# Editing a minibinder against endoribonuclease YbeY

The binder covers a surface of YbeY, an endoribonuclease from Pseudomonadota, made up of several strands, an adjacent helix and a long loop that mixes acidic and hydrophobic side chains. The starting design is a helical minibinder of 92 residues. All structures and outcomes here are computed, and none has been tested experimentally.

Target sequence: MIQLDLINEVNLPAPDSAQFQNWLNQVAKKLNMTGDVCIKIVDEAESQELNKIYREQDKPTNVLSFPSEIPDFVESSHLGDLAICAPIVEQEAQEQNKNINDHWAHLTIHGCLHLLGYDHIEDTQAETMEALEIELLAELGIENPYLNNI

Starting binder sequence: MRRRRRRSAESAEARSALVRLIRKALRHLRGSRKSSSFWAYFYLRQIVYIAEYYMDRDDVDLLRDMKELLMGGRGREEVEYDLEKFLEELER

Co-folded model of the target and the binder:
Amino acid sequence: MIQLDLINEVNLPAPDSAQFQNWLNQVAKKLNMTGDVCIKIVDEAESQELNKIYREQDKPTNVLSFPSEIPDFVESSHLGDLAICAPIVEQEAQEQNKNINDHWAHLTIHGCLHLLGYDHIEDTQAETMEALEIELLAELGIENPYLNNI
Amino acid sequence: MRRRRRRSAESAEARSALVRLIRKALRHLRGSRKSSSFWAYFYLRQIVYIAEYYMDRDDVDLLRDMKELLMGGRGREEVEYDLEKFLEELER
Repeated sequence: MIQLDLINEVNLPAPDSAQFQNWLNQVAKKLNMTGDVCIKIVDEAESQELNKIYREQDKPTNVLSFPSEIPDFVESSHLGDLAICAPIVEQEAQEQNKNINDHWAHLTIHGCLHLLGYDHIEDTQAETMEALEIELLAELGIENPYLNNI
Repeated sequence: MRRRRRRSAESAEARSALVRLIRKALRHLRGSRKSSSFWAYFYLRQIVYIAEYYMDRDDVDLLRDMKELLMGGRGREEVEYDLEKFLEELER
């Protein structure tokens, strides 16, 4: 399955390791994947710094995905890392009238799919990735996050 | 040169990847934020995977020790020094 390293050094409000592991296990089972992932819970300042360094955008964001940079010919179980900004996840859940845990699950699955090479730049890619997210979330009992609710 | 004769074009790509990842780790180790050691640890995880393919056992063992130190929140200055030495060797 997927081995999780969860780091929350500043003790931001966030799901515990068991909750993240449950969501990652759904992805691993659905896609028949194994490997390791590290998730770091970050504040806005750290998210902004990472976003500026790696995306050239000087602002915080909800999730940053860091796919493995290991060359394909090197055998590796490392899938990559996620930086999830807890204050922004909370803000978005409030603004969108979403259950906070459901929003965490969605963003975690979304970030994990990016590590696995899924993308949503083009319409067909977005439809494929969103359909998979909807299926995974439904298996967790979570409503389709892409429904227009405002 | 001697490393080139023992390795394919993949070894050249692996060396290039190691150089890039070591530079990223050093960028974080040289920063003043308390979280910087943690991000250097992220890059060391990848460096170790590549080193197991590319480098000899003594070098791999040293890199693993660095990774473990940073995972435990220790050894920031020692790891920075040792990584700078590795970078110098790779770019010689």

Each variant edits the best design so far and is compared with it. Edited positions always belong to the binder.

## 1. Positions 21 and 50

With leucine 21 to isoleucine and isoleucine 50 to phenylalanine, the variant underperforms in silico and is dropped. Position 21, in the first helix, still touches target Glu69. In the second helix, Phe50 keeps target Pro71 but trades Ile70 for Val74, suggesting that the ring fits this hydrophobic stretch less well.

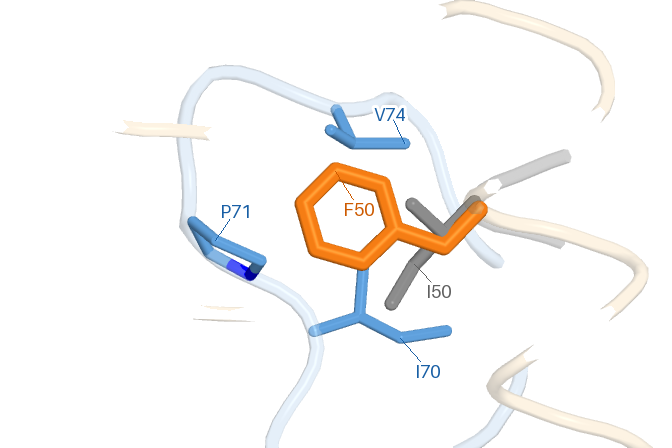
Isoleucine 50 to phenylalanine near target Ile70, Pro71 and Val74, with the old side chain gray, the new one orange and target residues blue. Throughout, dashed lines are the polar contacts of just the one model drawn; only those that persist from model to model count as bonds in the text.

## 2. Positions 10 and 49

Glutamate 10 to aspartate and tyrosine 49 to serine improve the modelled interface, and both are carried forward. Loop residue 10 stays against target Phe73. In the second helix, Tyr49 hydrogen-bonds to target Asp36 and rests on Ile70 and His78, whereas serine only grazes Ile70 and Val74. These lost contacts do not explain the gain.

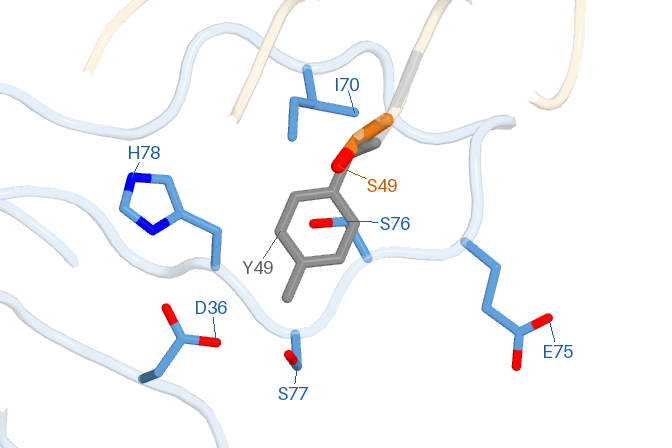
Tyrosine 49 to serine, with target Asp36, Ile70 and His78.

## 3. Positions 27 and 39

The variant with arginine 27 to glutamine and tryptophan 39 to tyrosine is predicted to bind worse and is discarded. Position 27 loses only a marginal contact with target Ile53. Trp39, in the second helix, spans target Lys40, Leu50, Phe66 and Ala83 and hydrogen-bonds to Glu46. Tyrosine retains only Leu50, so the smaller ring probably underfills this site.

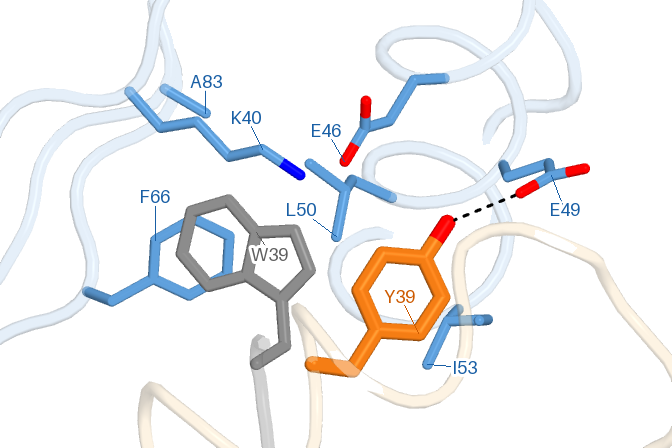
Tryptophan 39 to tyrosine, with target Lys40, Glu46, Leu50, Phe66 and Ala83.

## 4. Positions 17 and 38

Alanine 17 to glutamate and phenylalanine 38 to glutamate make the modelled interaction far weaker, and neither is kept. No reliable pose emerges. Before the edits, Ala17 in the first helix meets target Pro71, and Phe38 in the second lies on Ile7 and Lys40. Replacing nonpolar contacts with negative charges is plausibly costly on an already acidic surface.

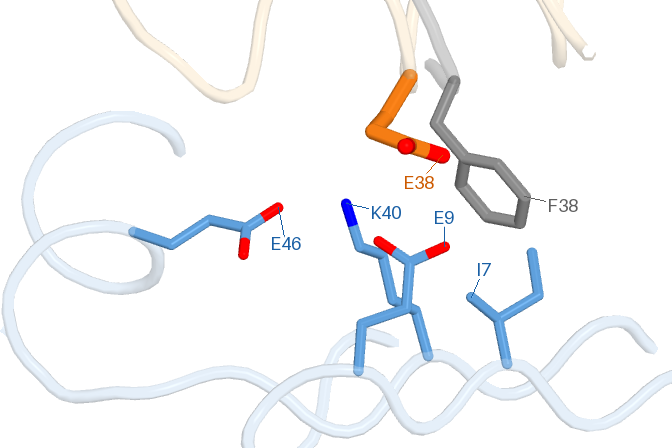
Phenylalanine 38 to glutamate, with target Ile7, Glu9, Lys40 and Glu46.

## 5. Positions 13 and 42

Combining glutamate 13 to glutamine with phenylalanine 42 to tryptophan, the variant underperforms badly in silico and is set aside. Its placement on the target is uncertain. Glu13, in the first helix, originally touches target Pro71 and Phe73, while Phe42, in the second, sits against Cys38 and Asp81. Tryptophan may be too bulky there, although either edit could be responsible.

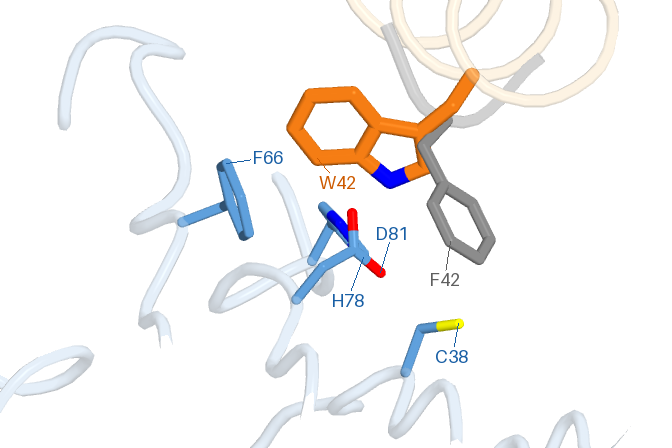
Phenylalanine 42 to tryptophan, with target Cys38, Phe66, His78 and Asp81.

## 6. Positions 24 and 46

After lysine 24 to alanine and glutamine 46 to alanine, the design is predicted to bind much more weakly, so both edits are dropped. The first helix loses the salt bridge from Lys24 to target Glu69. The second loses Gln46's hydrogen bond to the Glu69 backbone and its contact with His78, keeping only Ile70. The pose shifts, probably because two polar anchors on the loop vanish together.

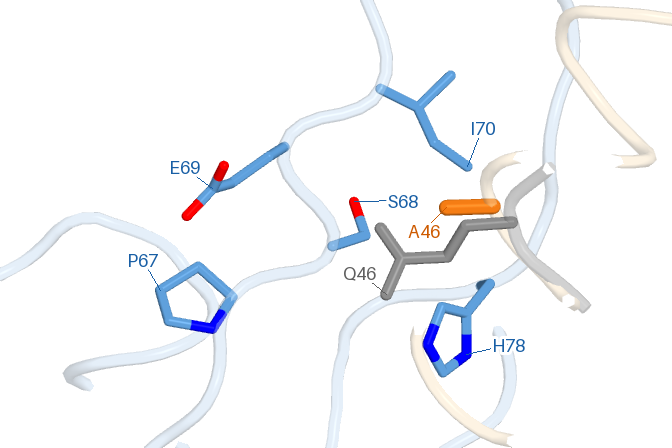
Glutamine 46 to alanine, with target Glu69, Ile70 and His78.

## 7. Positions 46 and 49

Glutamine 46 to lysine and serine 49 to isoleucine leave the modelled interface about as good as before, and are not adopted. Lys46 gives up the backbone hydrogen bond to target Glu69 but forms a salt bridge with Asp81, while Ile49 settles against Ile70. The gains and losses may cancel.

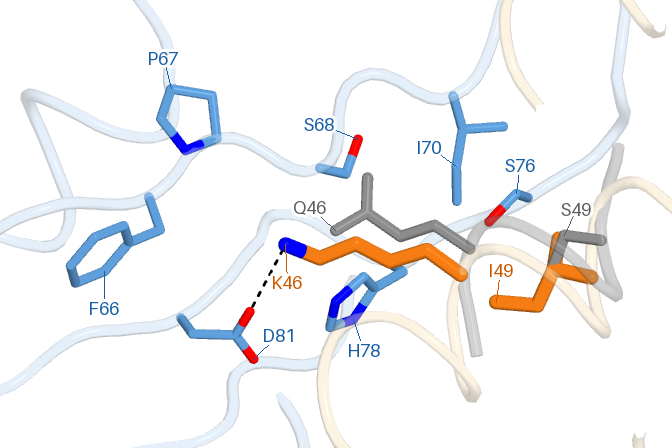
Glutamine 46 to lysine and serine 49 to isoleucine, with target Ser68, Ile70, His78 and Asp81.

## 8. Positions 24 and 39

With lysine 24 to tryptophan and tryptophan 39 to glutamate, the modelled interface deteriorates sharply, and the variant is discarded. It finds no dependable pose. Tryptophan cannot reproduce the salt bridge to target Glu69, and glutamate brings charge where a large ring covered Leu50 and Phe66. Either could account for the decline.

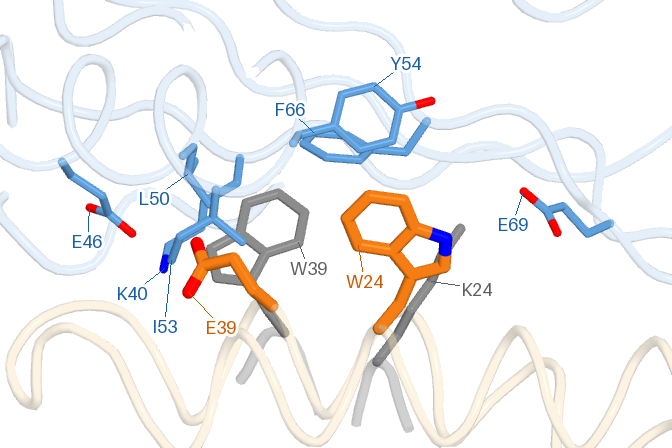
Tryptophan 39 to glutamate and lysine 24 to tryptophan, with target Leu50, Phe66 and Glu69.

## 9. Positions 33 and 50

Arginine 33 to leucine and isoleucine 50 to leucine weaken the modelled interaction and are not retained. Loop residue 33 still touches target Glu46 and Glu49, but loses Ala45 and its salt bridge to Glu49. Leu50 keeps target Pro71 and loses Ile70, hinting that side-chain shape matters as well as hydrophobicity.

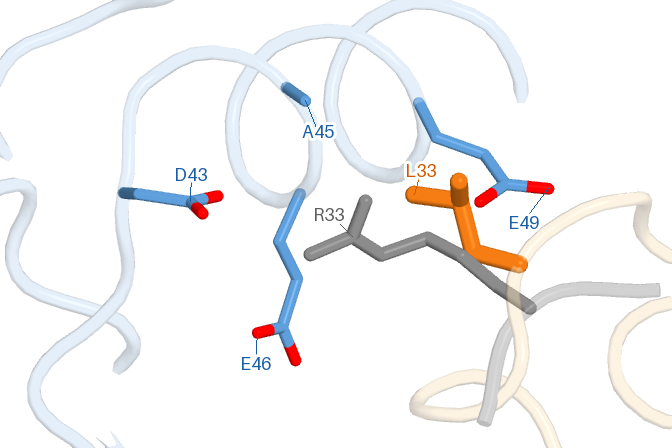
Arginine 33 to leucine, with target Ala45, Glu46 and Glu49.

## 10. Positions 33 and 43

The variant carrying arginine 33 to isoleucine and tyrosine 43 to histidine performs about the same in silico and is not taken forward. His43, in the second helix, preserves the hydrogen bond to target Tyr54 but not the packing. Ile33 touches only target Glu49, without a salt bridge. That bridge thus seems dispensable, which points to Leu50 as the likelier liability in variant 9.

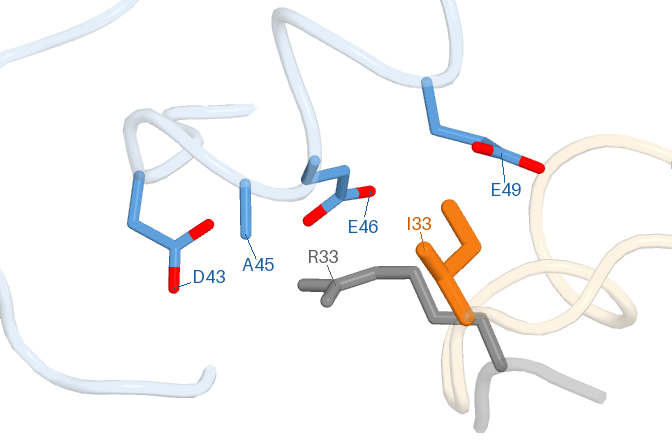
Arginine 33 to isoleucine, with target Ala45, Glu46 and Glu49.

## 11. Positions 53 and 71

With tyrosine 53 to lysine and methionine 71 to lysine, the variant is predicted to bind far better and becomes the best design so far. Position 53, in the second helix, moves from target Val74 to Glu75. In the third helix, Met71 has no stable contact, whereas Lys71 lies on target Asp5 and Ile7 and forms a salt bridge with Asp5. The pose shifts, and binder Lys34 pairs with target Asp43. Added positive charge probably suits this acidic surface, though neither edit is tested alone.

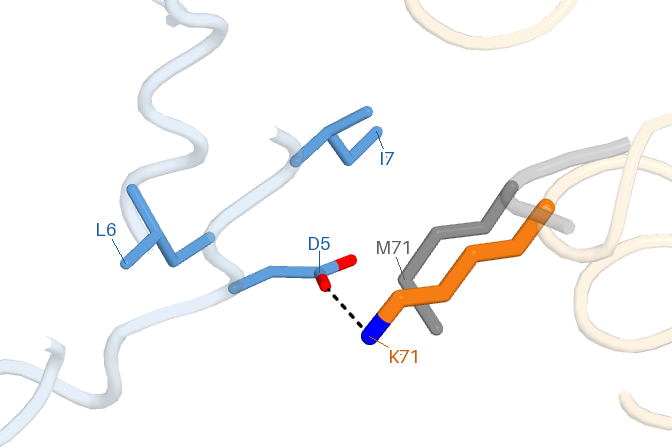
Methionine 71 to lysine, with the old binder laid onto the new pose beside target Asp5, Leu6 and Ile7.

## 12. Positions 17 and 34

Alanine 17 to valine and lysine 34 to isoleucine strengthen the modelled interaction, and both are kept. Valine rests against target Pro71 and Val74, which alanine only brushes in this pose. Loop residue 34 loses its salt bridge to target Asp43 but keeps its Glu46 contact and a backbone hydrogen bond to Glu49. Fuller nonpolar packing at position 17 is a plausible source of the gain.

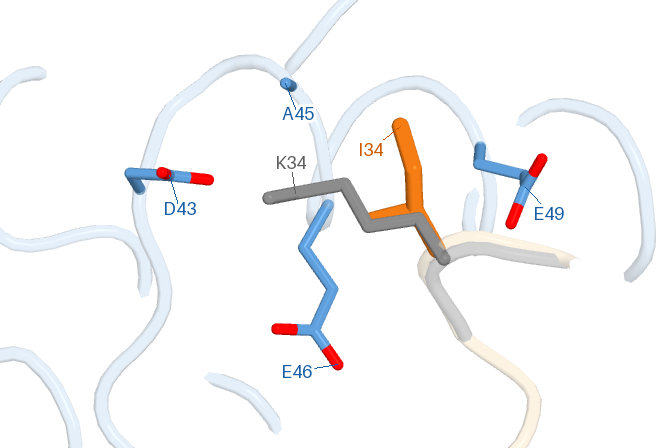
Lysine 34 to isoleucine, with target Asp43, Ala45, Glu46 and Glu49.

## 13. Positions 45 and 71

Arginine 45 to leucine with lysine 71 to leucine underperforms by a wide margin in silico and is dropped. Arg45, in the second helix, forms a salt bridge with target Asp81 and hydrogen-bonds to His78 and the Gly80 backbone, while leucine scarcely reaches His78. Leu71 loses target Asp5 and Ile7. Removing both charge pairs likely drives the decline.

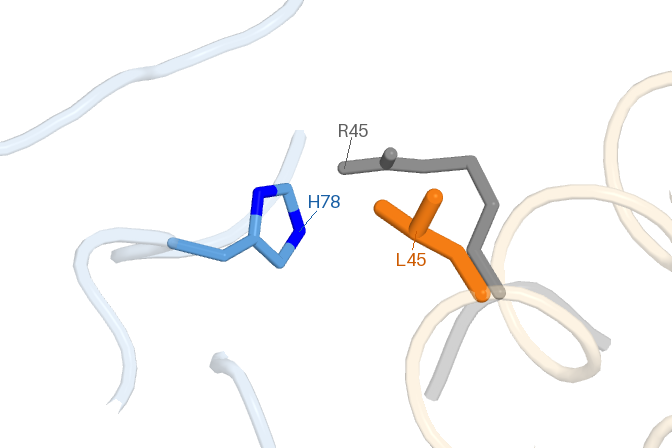
Arginine 45 to leucine, with the old binder laid onto the new pose beside target His78.

## 14. Positions 7 and 46

The design with arginine 7 to leucine and glutamine 46 to tyrosine is predicted to bind much worse and is set aside. Loop residue 7 loses only a glancing contact with target Phe73. Tyr46 lies against target Ser68, Ile70 and His78 but lacks the hydrogen bond to the Glu69 backbone. Unlike lysine in variant 7, it offers no salt bridge in return, which may explain the difference.

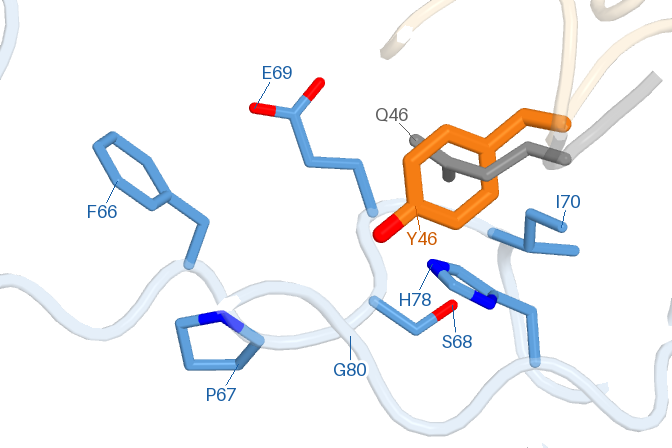
Glutamine 46 to tyrosine, with target Ser68, Glu69, Ile70 and His78.

## 15. Positions 42 and 50

Following phenylalanine 42 to tryptophan and isoleucine 50 to arginine, the modelled interface deteriorates greatly, and neither edit is kept. Trp42 gains a hydrogen bond to the target Phe66 backbone but loses His78. Arg50 keeps target Ile70 and loses Val74, as do binder Val17 and Tyr54. Charge at position 50 probably disrupts this hydrophobic cluster, though Trp42 also appears in variant 5.

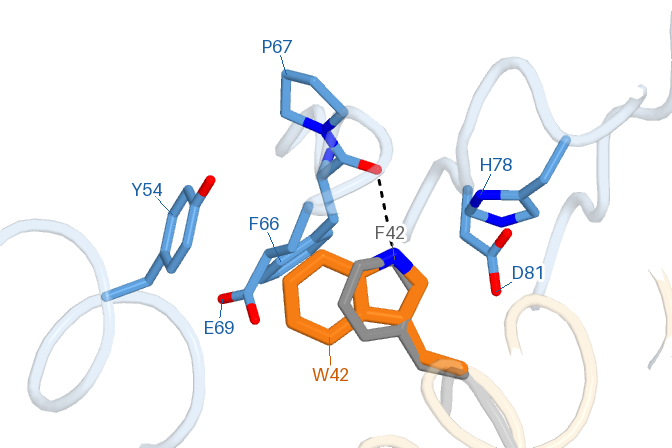
Phenylalanine 42 to tryptophan, with target Phe66, Glu69, His78 and Asp81.

## 16. Positions 50 and 71

Isoleucine 50 to methionine and lysine 71 to serine give a variant predicted to bind more weakly, which is discarded. Met50 preserves the contacts with target Ile70 and Val74. Ser71 loses target Asp5 and Ile7, and binder Tyr41 also lets go of Asp5, making the lost lysine the likelier cause.

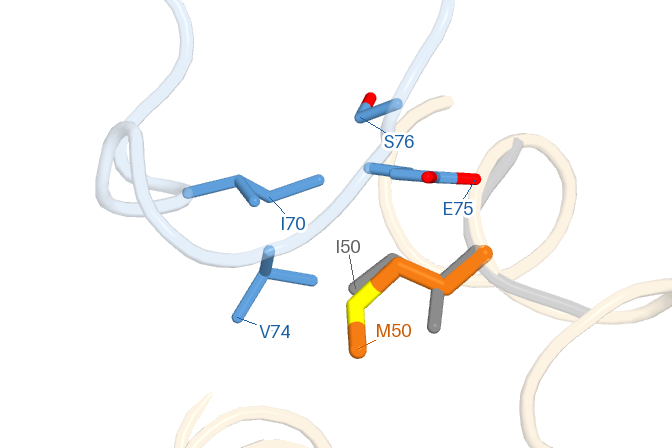
Isoleucine 50 to methionine, with target Ile70 and Val74.

## The resulting design

Variant 12 is the best overall. It is predicted to bind far better than the start, with a confidently modelled interface, and carries Asp10, Val17, Ile34, Ser49, Lys53 and Lys71.

Final binder sequence: MRRRRRRSADSAEARSVLVRLIRKALRHLRGSRISSSFWAYFYLRQIVSIAEKYMDRDDVDLLRDMKELLKGGRGREEVEYDLEKFLEELER

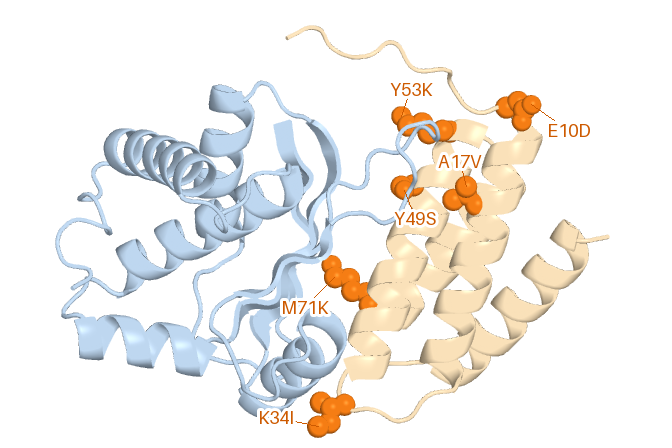
The whole final complex, with the target pale blue, the binder pale orange and side chains that differ from the start as orange spheres.

## What the target wants from a binder

The predictions favor a second helix that combines aromatic packing with polar anchors, although paired edits leave individual contributions uncertain. Binder Phe38, Trp39 and Phe42 cover the region around target Phe66. Binder Val17 and Ile50 supply compact, branched hydrophobes for target Ile70, Pro71 and Val74.

Positive charge is favored where it meets a specific acid: binder Lys24 with target Glu69, Arg45 with Asp81, and Lys71 with Asp5. Binder position 46 appears to need a polar partner, with glutamine bonding to the target backbone and lysine tolerated. Serine at 49 and lysine at 53 accompany gains, while the salt bridges from loop positions 33 and 34 seem expendable.

The predictions argue against glutamate at binder positions 17, 38 and 39, a smaller ring at 39, tryptophan at 42, replacing Ile50, and removing the positive charges at 24, 45 and 71.